# Side-chain swaps in a minibinder against a TerD domain-containing protein

Target sequence: MGLGWEPAYRGKDIDLDASVIAYGPQRNHIDSCYFGKLQIVNGAIRHHGDNLTGEGGGDDEVITVDLGRLPMDVTGLVFTVNSFSGQKFTEVAKAYCRLLDATTGEELVRFDLTGAEAQTGVIMAKLIRQFSGEWEMTAMGDFVKSRTVRGMVKPAAQAL

Starting binder, 82 residues: QNIGGIHREGPIDQVAIEAVVEEPEVYPGETPALAELRRALRRMRFRLRKMRYLLREQGETSPVVEATLAIVEAAEALVAAQ

Here is the predicted structure of the unmutated complex.
């Protein structure tokens, strides 16, 4: 009876959007994959949000990148997460983001977003095509004031 | 603050990024039925807000999306008041 259930900003209503931003050799923006553009780079980068929805799956955002299908002019990829709903990460009860090897299911990187920074965006990681043709992954954790991928494009390019 | 390079042995064919919000299945004082309703309403609100955002980027609005969003937000408030 005495349990008050009050609306509060902490741990409530956060909508996290994952995005992947593709860049060329001069840090030039090629395209961005997010909830408003579900396939880029001829389908090599795909957003599986609503298309993967089952019971309980609507709050998860997943984007896959087929590295072998990327044309050679794509040399940088930046992985970002935004609070689309506008809550800062300090207001989040429990949230995280991660990178996976999508073939094996292996977790490559994980960032705990709970109480992280008073910001609405994070540059999670980058992949840079090496001279050998291999991709080098760097975990980052750089926070940015942006609720959407649009505001991430410039800061992400500068991180390359 | 988590800065560093990650090196992995062997080739990676496909990478996935995932963002996840964790919450209790049932909050203190909440019935399982209300919890189910809460999650359904929240999912609907997030989808409606994304639709509204995309329309506004094109210079458009939808009275149906606006009205439905208002109804869903009101329903969320009622559920939270239980």
């Amino acid at each position: 009876m005495g349990l008050g259930w009050e609306p509060a900003y902490r741990g409530k209503d956060i909508d996290l959007d994952a995005s992947v931003i593709a860049y060329g050799p001069q840090r030039n923006h090629i395209d961005s994959c997010y909830f408003g553009k579900l396939q880029i780079v001829n389908g090599a980068i795909r957003h599986h949000g609503d298309n993967l929805t089952g019971e309980g799956g609507g709050d998860d955002e997943v984007i896959t990148v087929d590295l072998g299908r990327l044309p050679m002019d794509v040399t940088g990829l930046v992985f970002t997460v935004n609070s689309f709903s506008g809550q800062k990460f300090t207001e989040v009860a429990k949230a995280y983001c991660r990178l996976l090897d999508a073939t094996t299911g292996e977790e490559l990187v994980r960032f705990d977003l709970t109480g992280a920074e008073a910001q609405t965006g994070v540059i999670m990681a980058k992949l840079i095509r090496q001279f050998s043709g291999e991709w080098e992954m760097t975990a980052m954790g750089d926070f940015v004031k942006s609720r959407t991928v649009r505001g991430m494009v410039k800061p992400a390019a500068q991180a390359l | 603050q988590n800065i560093g390079g990650i090196h992995r042995e062997g080739p990676i064919d496909q990478v996935a990024i995932e963002a996840v919000v964790e919450e209790p299945e049932v909050y203190p004082g909440e019935t399982p039925a209300l919890a189910e309703l809460r999650r359904a309403l929240r999912r609907m609100r997030f989808r409606l807000r994304k639709m509204r955002y995309l329309l506004r980027e094109q210079g458009e609005t939808s009275p149906v999306v606006e009205a439905t969003l208002a109804i869903v937000e009101a329903a969320e408030a009622l559920v939270a008041a239980q």

The binder's second strand, residues 14 to 21, pairs with target strands on both sides, around Ile63 and Arg98. Its first strand lies near target Ala139, and its first helix faces target Asp15 and Phe35.

All structures and outcomes here are model predictions, with no experiment behind them. Each candidate is compared with the template, the best design so far. Swapped residues belong to the binder, and the partners they contact belong to the target.

## Val20 to Thr, Arg42 to Glu

Val20 packs against target Asp60 and Tyr96, and Arg42 forms a salt bridge with Asp59. Predicted affinity holds level, so the template stays. Thr20 adds a hydrogen bond to Asp60, while Glu42 finds no lasting partner. The bridge may be dispensable, or the effects may cancel.

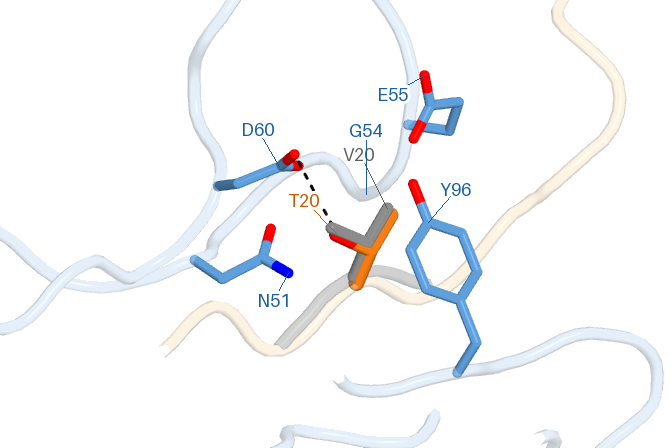
Val20 to Thr near target Asp60 and Tyr96, with the old side chain gray, the new one orange and target residues blue. Dashes in these pictures mark polar contacts in a single prediction; some don't hold up in repeat predictions, and the text doesn't count them.

## Val21 to Glu, Tyr27 to Val, Phe46 to Leu

Val21 contacts target Ile14 and Leu16, Tyr27 grazes Gly11, and Phe46 covers Asp13, Ile14 and Asp15. The candidate ranks about the same and is not kept. Val27 loses contact and Leu46 reaches only Asp15, but Glu21 hydrogen-bonds to the Ile14 backbone, perhaps offsetting the lost packing.

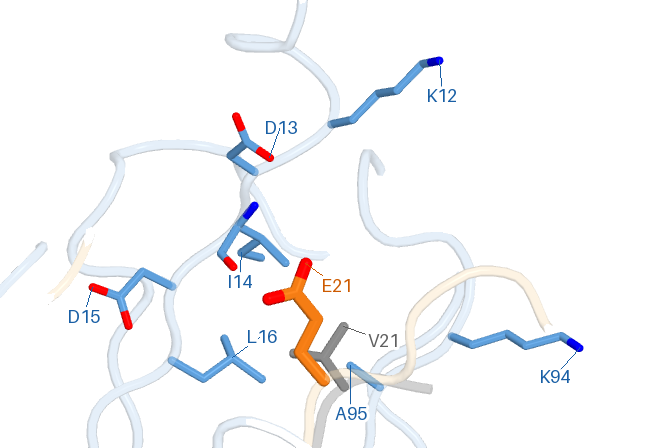
Val21 to Glu beside target Ile14 and Leu16.

## Arg49 to Ser, Tyr53 to Trp, Leu54 to Phe

Arg49 brushes target Phe84 and Ser85, Tyr53 rests on Phe35, Phe84 and Thr148, and Leu54 meets Phe35 and Gly36. The prediction is essentially unchanged, and so is the template. Ser49 still brushes Phe84, Trp53 adds Tyr34, and Phe54 retains only Gly36. This aromatic patch seems to accept larger rings without rewarding them.

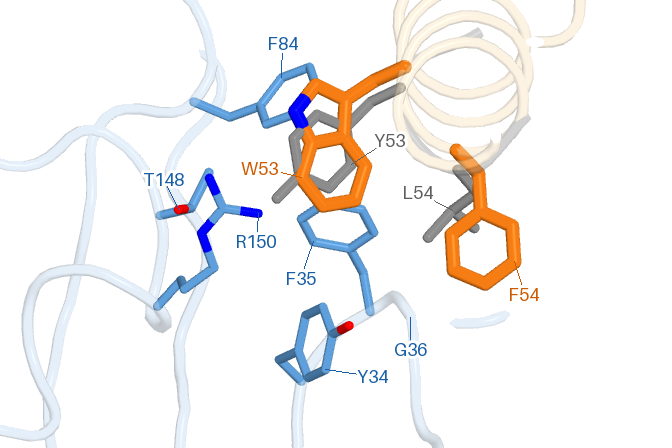
Tyr53 to Trp and Leu54 to Phe around target Tyr34, Phe35 and Phe84.

## Ile3 to Arg, Gly5 to Ser

Ile3 lightly touches target Ala139 and Met140, as Gly5 does Thr138. Predicted affinity rises, and both swaps enter the template. Arg3 forms a salt bridge with Asp142 and hydrogen-bonds to the backbone of Met140 and Gly141, while Ser5 makes only glancing contacts. Arginine plausibly anchors the binder's N-terminus, though the swaps are not tested separately.

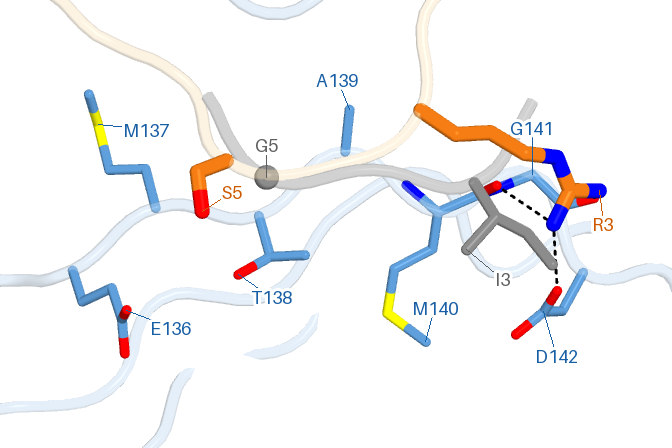
Ile3 to Arg and Gly5 to Ser along target Glu136 to Asp142.

## Ile17 to Asn, Arg49 to Val, Tyr53 to Ile

Ile17 sits among target Ala18, Ile63, Phe79 and Met124. Arg49 skims Phe84, and Tyr53 lies on the aromatic patch. The candidate ranks far lower and is dropped. The model cannot place it reliably, so its contacts are unknown. A polar amide in a hydrophobic pocket is a likely cost, but the helix swaps may contribute.

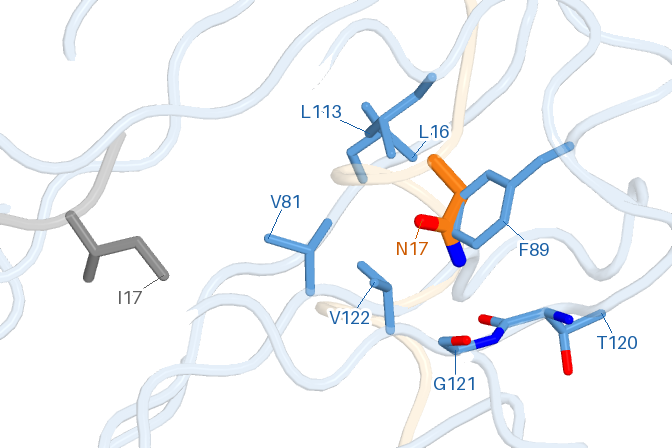
Ile17 to Asn, laid onto the template's pose, near target Leu16, Val81 and Phe89.

## Ile17 to Glu, Glu25 to Arg

Ile17 fills that same pocket, while Glu25 has no stable partner. The modelled interaction gets weaker, and the template stands. Glu17 remains among Phe79, Leu99 and Met124 and hydrogen-bonds to the Thr80 backbone; Arg25 only grazes Gly56 and Gly57. One hydrogen bond probably cannot repay the cost of burying a carboxylate.

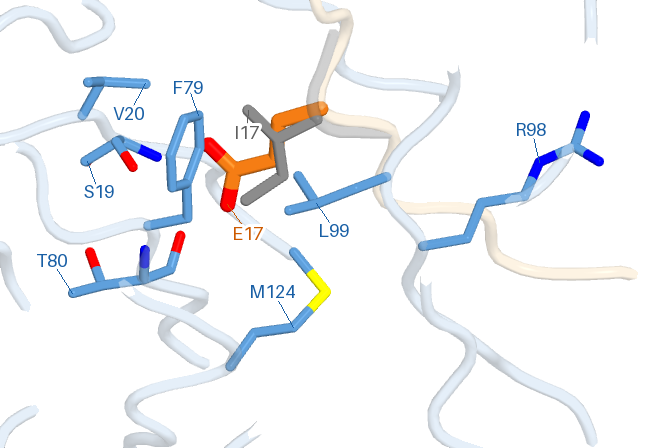
Ile17 to Glu among target Phe79, Thr80 and Met124.

## Gln14 to Arg, Lys50 to Arg, Glu76 to Gln

Gln14 contacts target Thr64 and Ala102. Lys50 bridges to Asp15, Asp17 and Glu61, and Glu76 makes no lasting contact. This candidate comes out ahead in the prediction and becomes the template. Arg14 gains a salt bridge with Asp66, despite nearby target Arg46. Arg50 trades the Asp17 bridge for a hydrogen bond to the Leu16 backbone, and Gln76 makes only faint contact. Either arginine could explain the gain, since both suit their acidic partners.

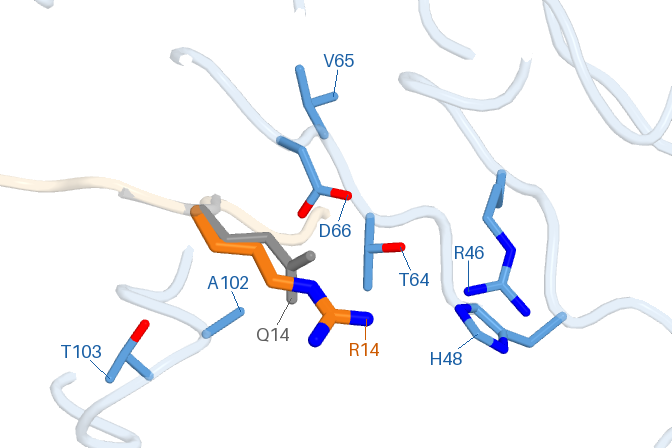
Gln14 to Arg near target Arg46, Asp66 and Ala102.

## Ile6 to Thr, Glu9 to Leu, Arg39 to Ile

Ile6 packs against target Leu108, Val109 and Met137 to Ala139, whereas Glu9 and Arg39 lack steady partners. The candidate outperforms the template in silico and replaces it. Thr6 lies on Glu136 and Thr138, and Ile39 meets Gly57. Leu9 nestles among Leu67, Leu108 and Leu127 and pairs with the Trp135 backbone. The backbone bond to Met137 passes from binder position 6 to 7, suggesting that the strand shifts and lets leucine cover this hydrophobic cluster.

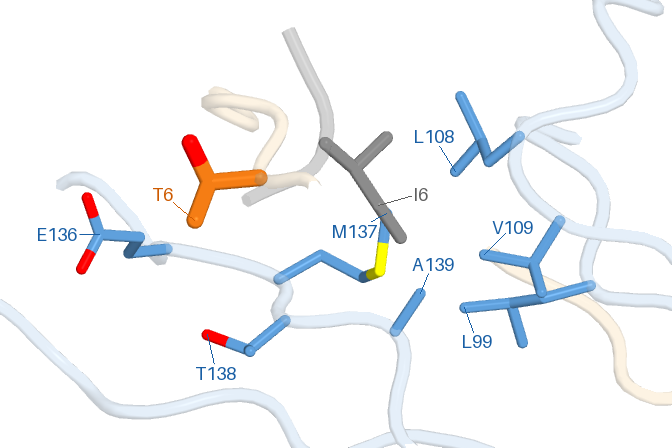
Ile6 to Thr near target Leu108, Glu136 and Thr138.

## Pro11 to Tyr, Phe46 to Thr, Glu57 to Trp

Pro11 contacts target Gly68 and Glu134, Phe46 covers Asp13 to Asp15, and Glu57 bridges to Arg150. Predicted affinity falls sharply, and nothing carries forward. Tyr11 loses its partners, Thr46 hydrogen-bonds to Asp15, and Trp57 packs on Arg150 without the charge pairing. Since Leu46 was tolerated earlier, losing that ring alone seems an unlikely cause. Removing proline may loosen the loop, as binder Leu9 also leaves Leu67.

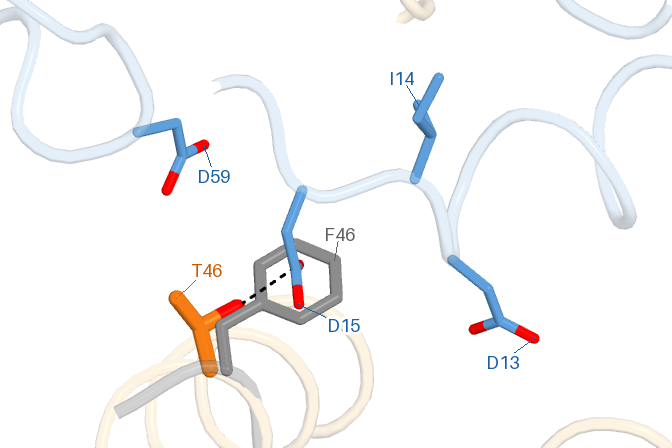
Phe46 to Thr beside target Asp13, Ile14 and Asp15.

## Ile12 to Leu, Arg14 to Tyr, Glu18 to Ala

Ile12 rests on target Gly68, while Arg14 and Glu18 form salt bridges with Asp66 and Arg98, respectively. The candidate comes out behind in the prediction and is set aside. Leu12 only skims Gly68, Tyr14 hydrogen-bonds to Thr64, and Ala18 keeps just its backbone bond. The added tyrosine contacts apparently cannot replace the two charge pairs.

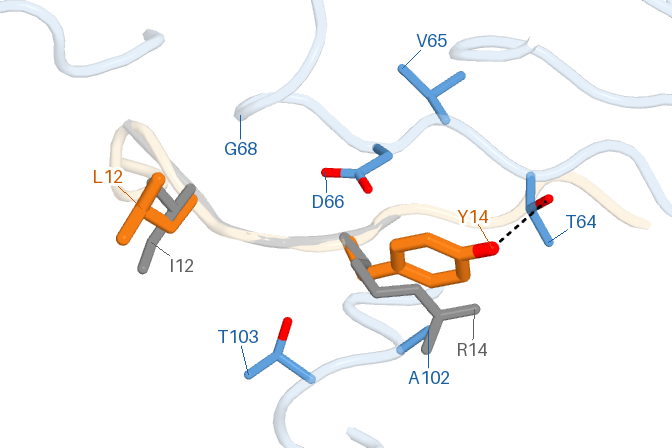
Arg14 to Tyr and Ile12 to Leu near target Thr64, Asp66 and Gly68.

## Thr6 to Leu, Asp13 to Trp, Arg50 to Ile

Thr6 touches target Glu136 and Thr138. Asp13 pairs with the Leu67 backbone near the like-charged Asp101, and Arg50 bridges to Asp15 and Glu61. The modelled interaction gets much weaker, leaving the template in place. Leu6 retains only Glu136, Trp13 adds a hydrogen bond to Thr103, and Ile50 touches only Phe35. Leaving two acids without their cation is probably costly, and binder Leu9 also loses Leu67 and Leu108.

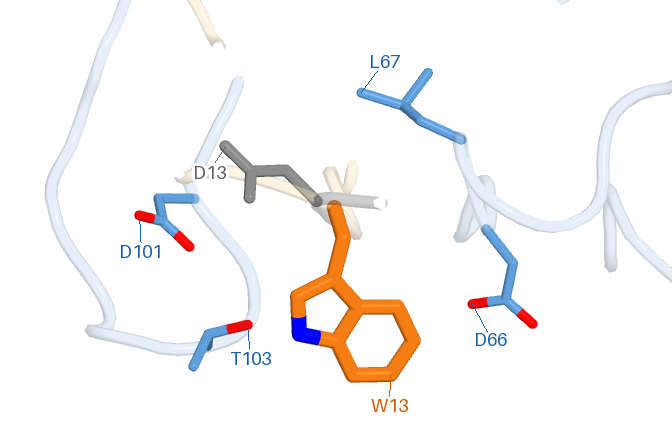
Asp13 to Trp near target Leu67, Asp101 and Thr103.

## Arg3 to Ile, Val15 to Ile, Arg50 to Lys

Arg3 bridges to target Asp142, Val15 packs against Val65 and Phe79, and Arg50 engages Asp15, Leu16 and Glu61. The candidate underperforms badly in silico and is discarded. Ile3 reaches Phe111 but loses the bridge, and Ile15 packs on Leu67 and Phe79. Lys50 regains Asp17 but loses the Leu16 hydrogen bond. Undoing two arginines from earlier gains may matter, though the contacts do not fully explain so large a drop.

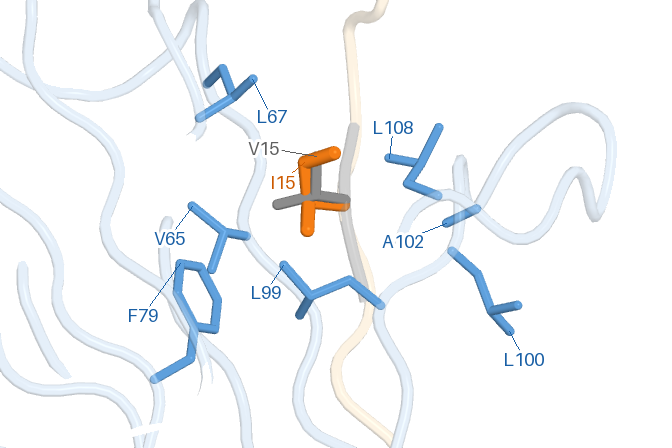
Val15 to Ile among target Val65, Leu67 and Phe79.

## Glu18 to Gly, Arg38 to Leu, Arg47 to Tyr

Glu18 packs against target Asp60 and Val62 and bridges to Arg98. Arg38 brushes Trp5, and Arg47 brushes Asp50 and Leu52. Predicted affinity falls steeply, so the template remains. Gly18 keeps only its backbone bond, Leu38 loses contact, and Tyr47 rests on Asp50. Besides removing the bridge, flexible glycine probably destabilizes the central strand.

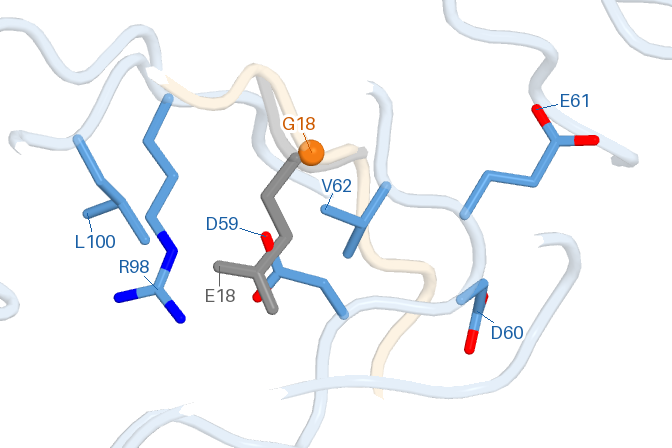
Glu18 to Gly near target Asp60, Val62 and Arg98.

## Arg3 to Glu, Pro24 to Val, Val79 to Leu

Arg3 holds target Met140 and Asp142, while Pro24 and Val79 just reach Gly57 and Trp5, respectively. The candidate ranks lower and is not adopted. Val24 and Leu79 have no stable partners, and Glu3 now puts a negative charge beside Asp142. Turning attraction into repulsion is the likeliest cause.

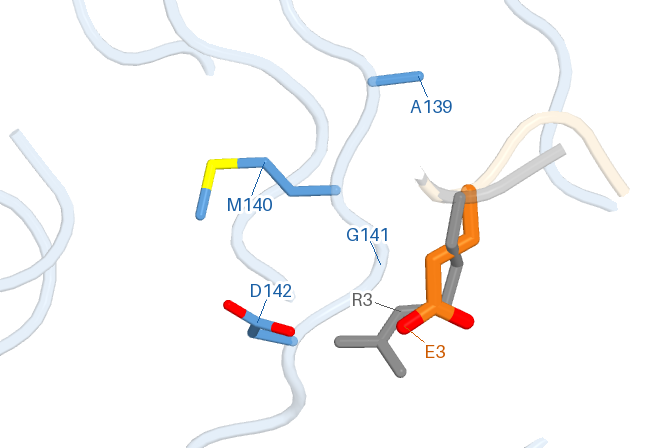
Arg3 to Glu beside target Met140 and Asp142.

## Arg14 to Leu, Glu18 to Ile

Arg14 pairs its charge with target Asp66, and Glu18 with Arg98. The modelled interaction gets weaker, and neither swap is kept. Both new residues preserve the backbone bonds and pack well, Leu14 on Asp66 and Ala102, and Ile18 on Val62, Arg98 and Leu100. Both bridges vanish, again suggesting that these sites prefer complementary charge to hydrophobic contact.

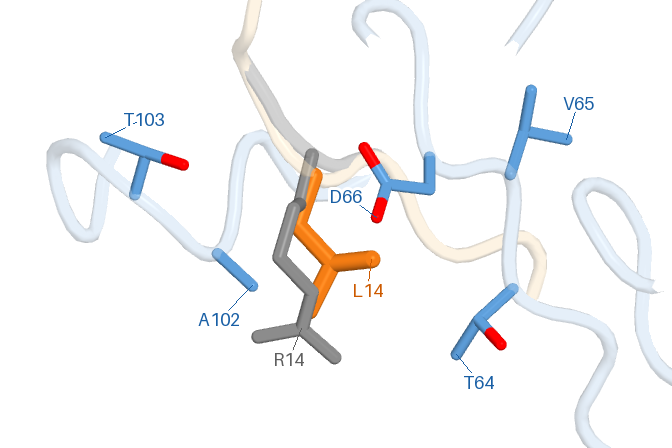
Arg14 to Leu near target Asp66 and Ala102.

## Glu22 to Lys, Arg43 to Trp

Glu22 pairs with the backbone of target Lys94 and rests on Tyr96. Arg43 bridges to Asp59 and hydrogen-bonds to the backbone of Gly54, Gly56 and Gly58. The candidate comes out far behind in the prediction and is dropped. Lys22 approaches the like-charged Arg110, and Trp43 merely grazes Asn51 and Leu52. Repulsion and the lost hold on the glycine-rich loop may both contribute.

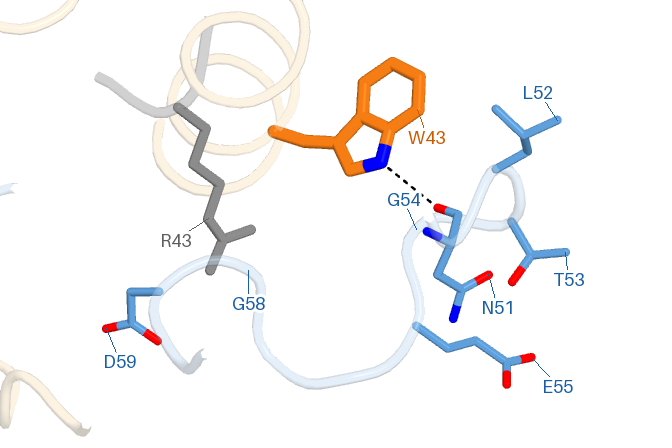
Arg43 to Trp near target Leu52, Gly54 and Asp59.

## What the target wants from a binder

The best design is the template completed by Ile6 to Thr, Glu9 to Leu and Arg39 to Ile. It also carries Arg3, Ser5, Arg14, Arg50 and Gln76, and ranks far higher than the start, with a confidently predicted interface.

Final sequence: QNRGSTHRLGPIDRVAIEAVVEEPEVYPGETPALAELRIALRRMRFRLRRMRYLLREQGETSPVVEATLAIVEAAQALVAAQ

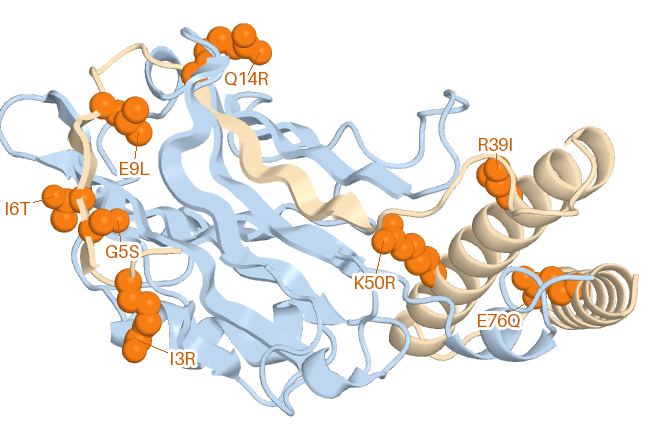
The final complex, with the target pale blue, the binder pale orange and side chains that differ from the start as orange spheres.

Because the swaps come in groups, each preference is an inference. The predictions favor two binder strands that pair with the target's backbone and bury hydrophobic side chains: Leu9 in the target's leucine cluster, and Val15 and Ile17 against target Phe79.

Around that core they favor complementary charge. Binder arginines at 3, 14, 43 and 50 meet target Asp142, Asp66, Asp59 and the Asp15/Glu61 pair, respectively, while binder Glu18 meets target Arg98. Binder positions 20, 21, 42, 53 and 54 appear to tolerate some variation.

The predictions argue against polar or charged residues at binder position 17, glycine in the central strand, an acid at position 3, and trading those five charged residues for uncharged ones. Pro11 and Glu22 also look safer left in place.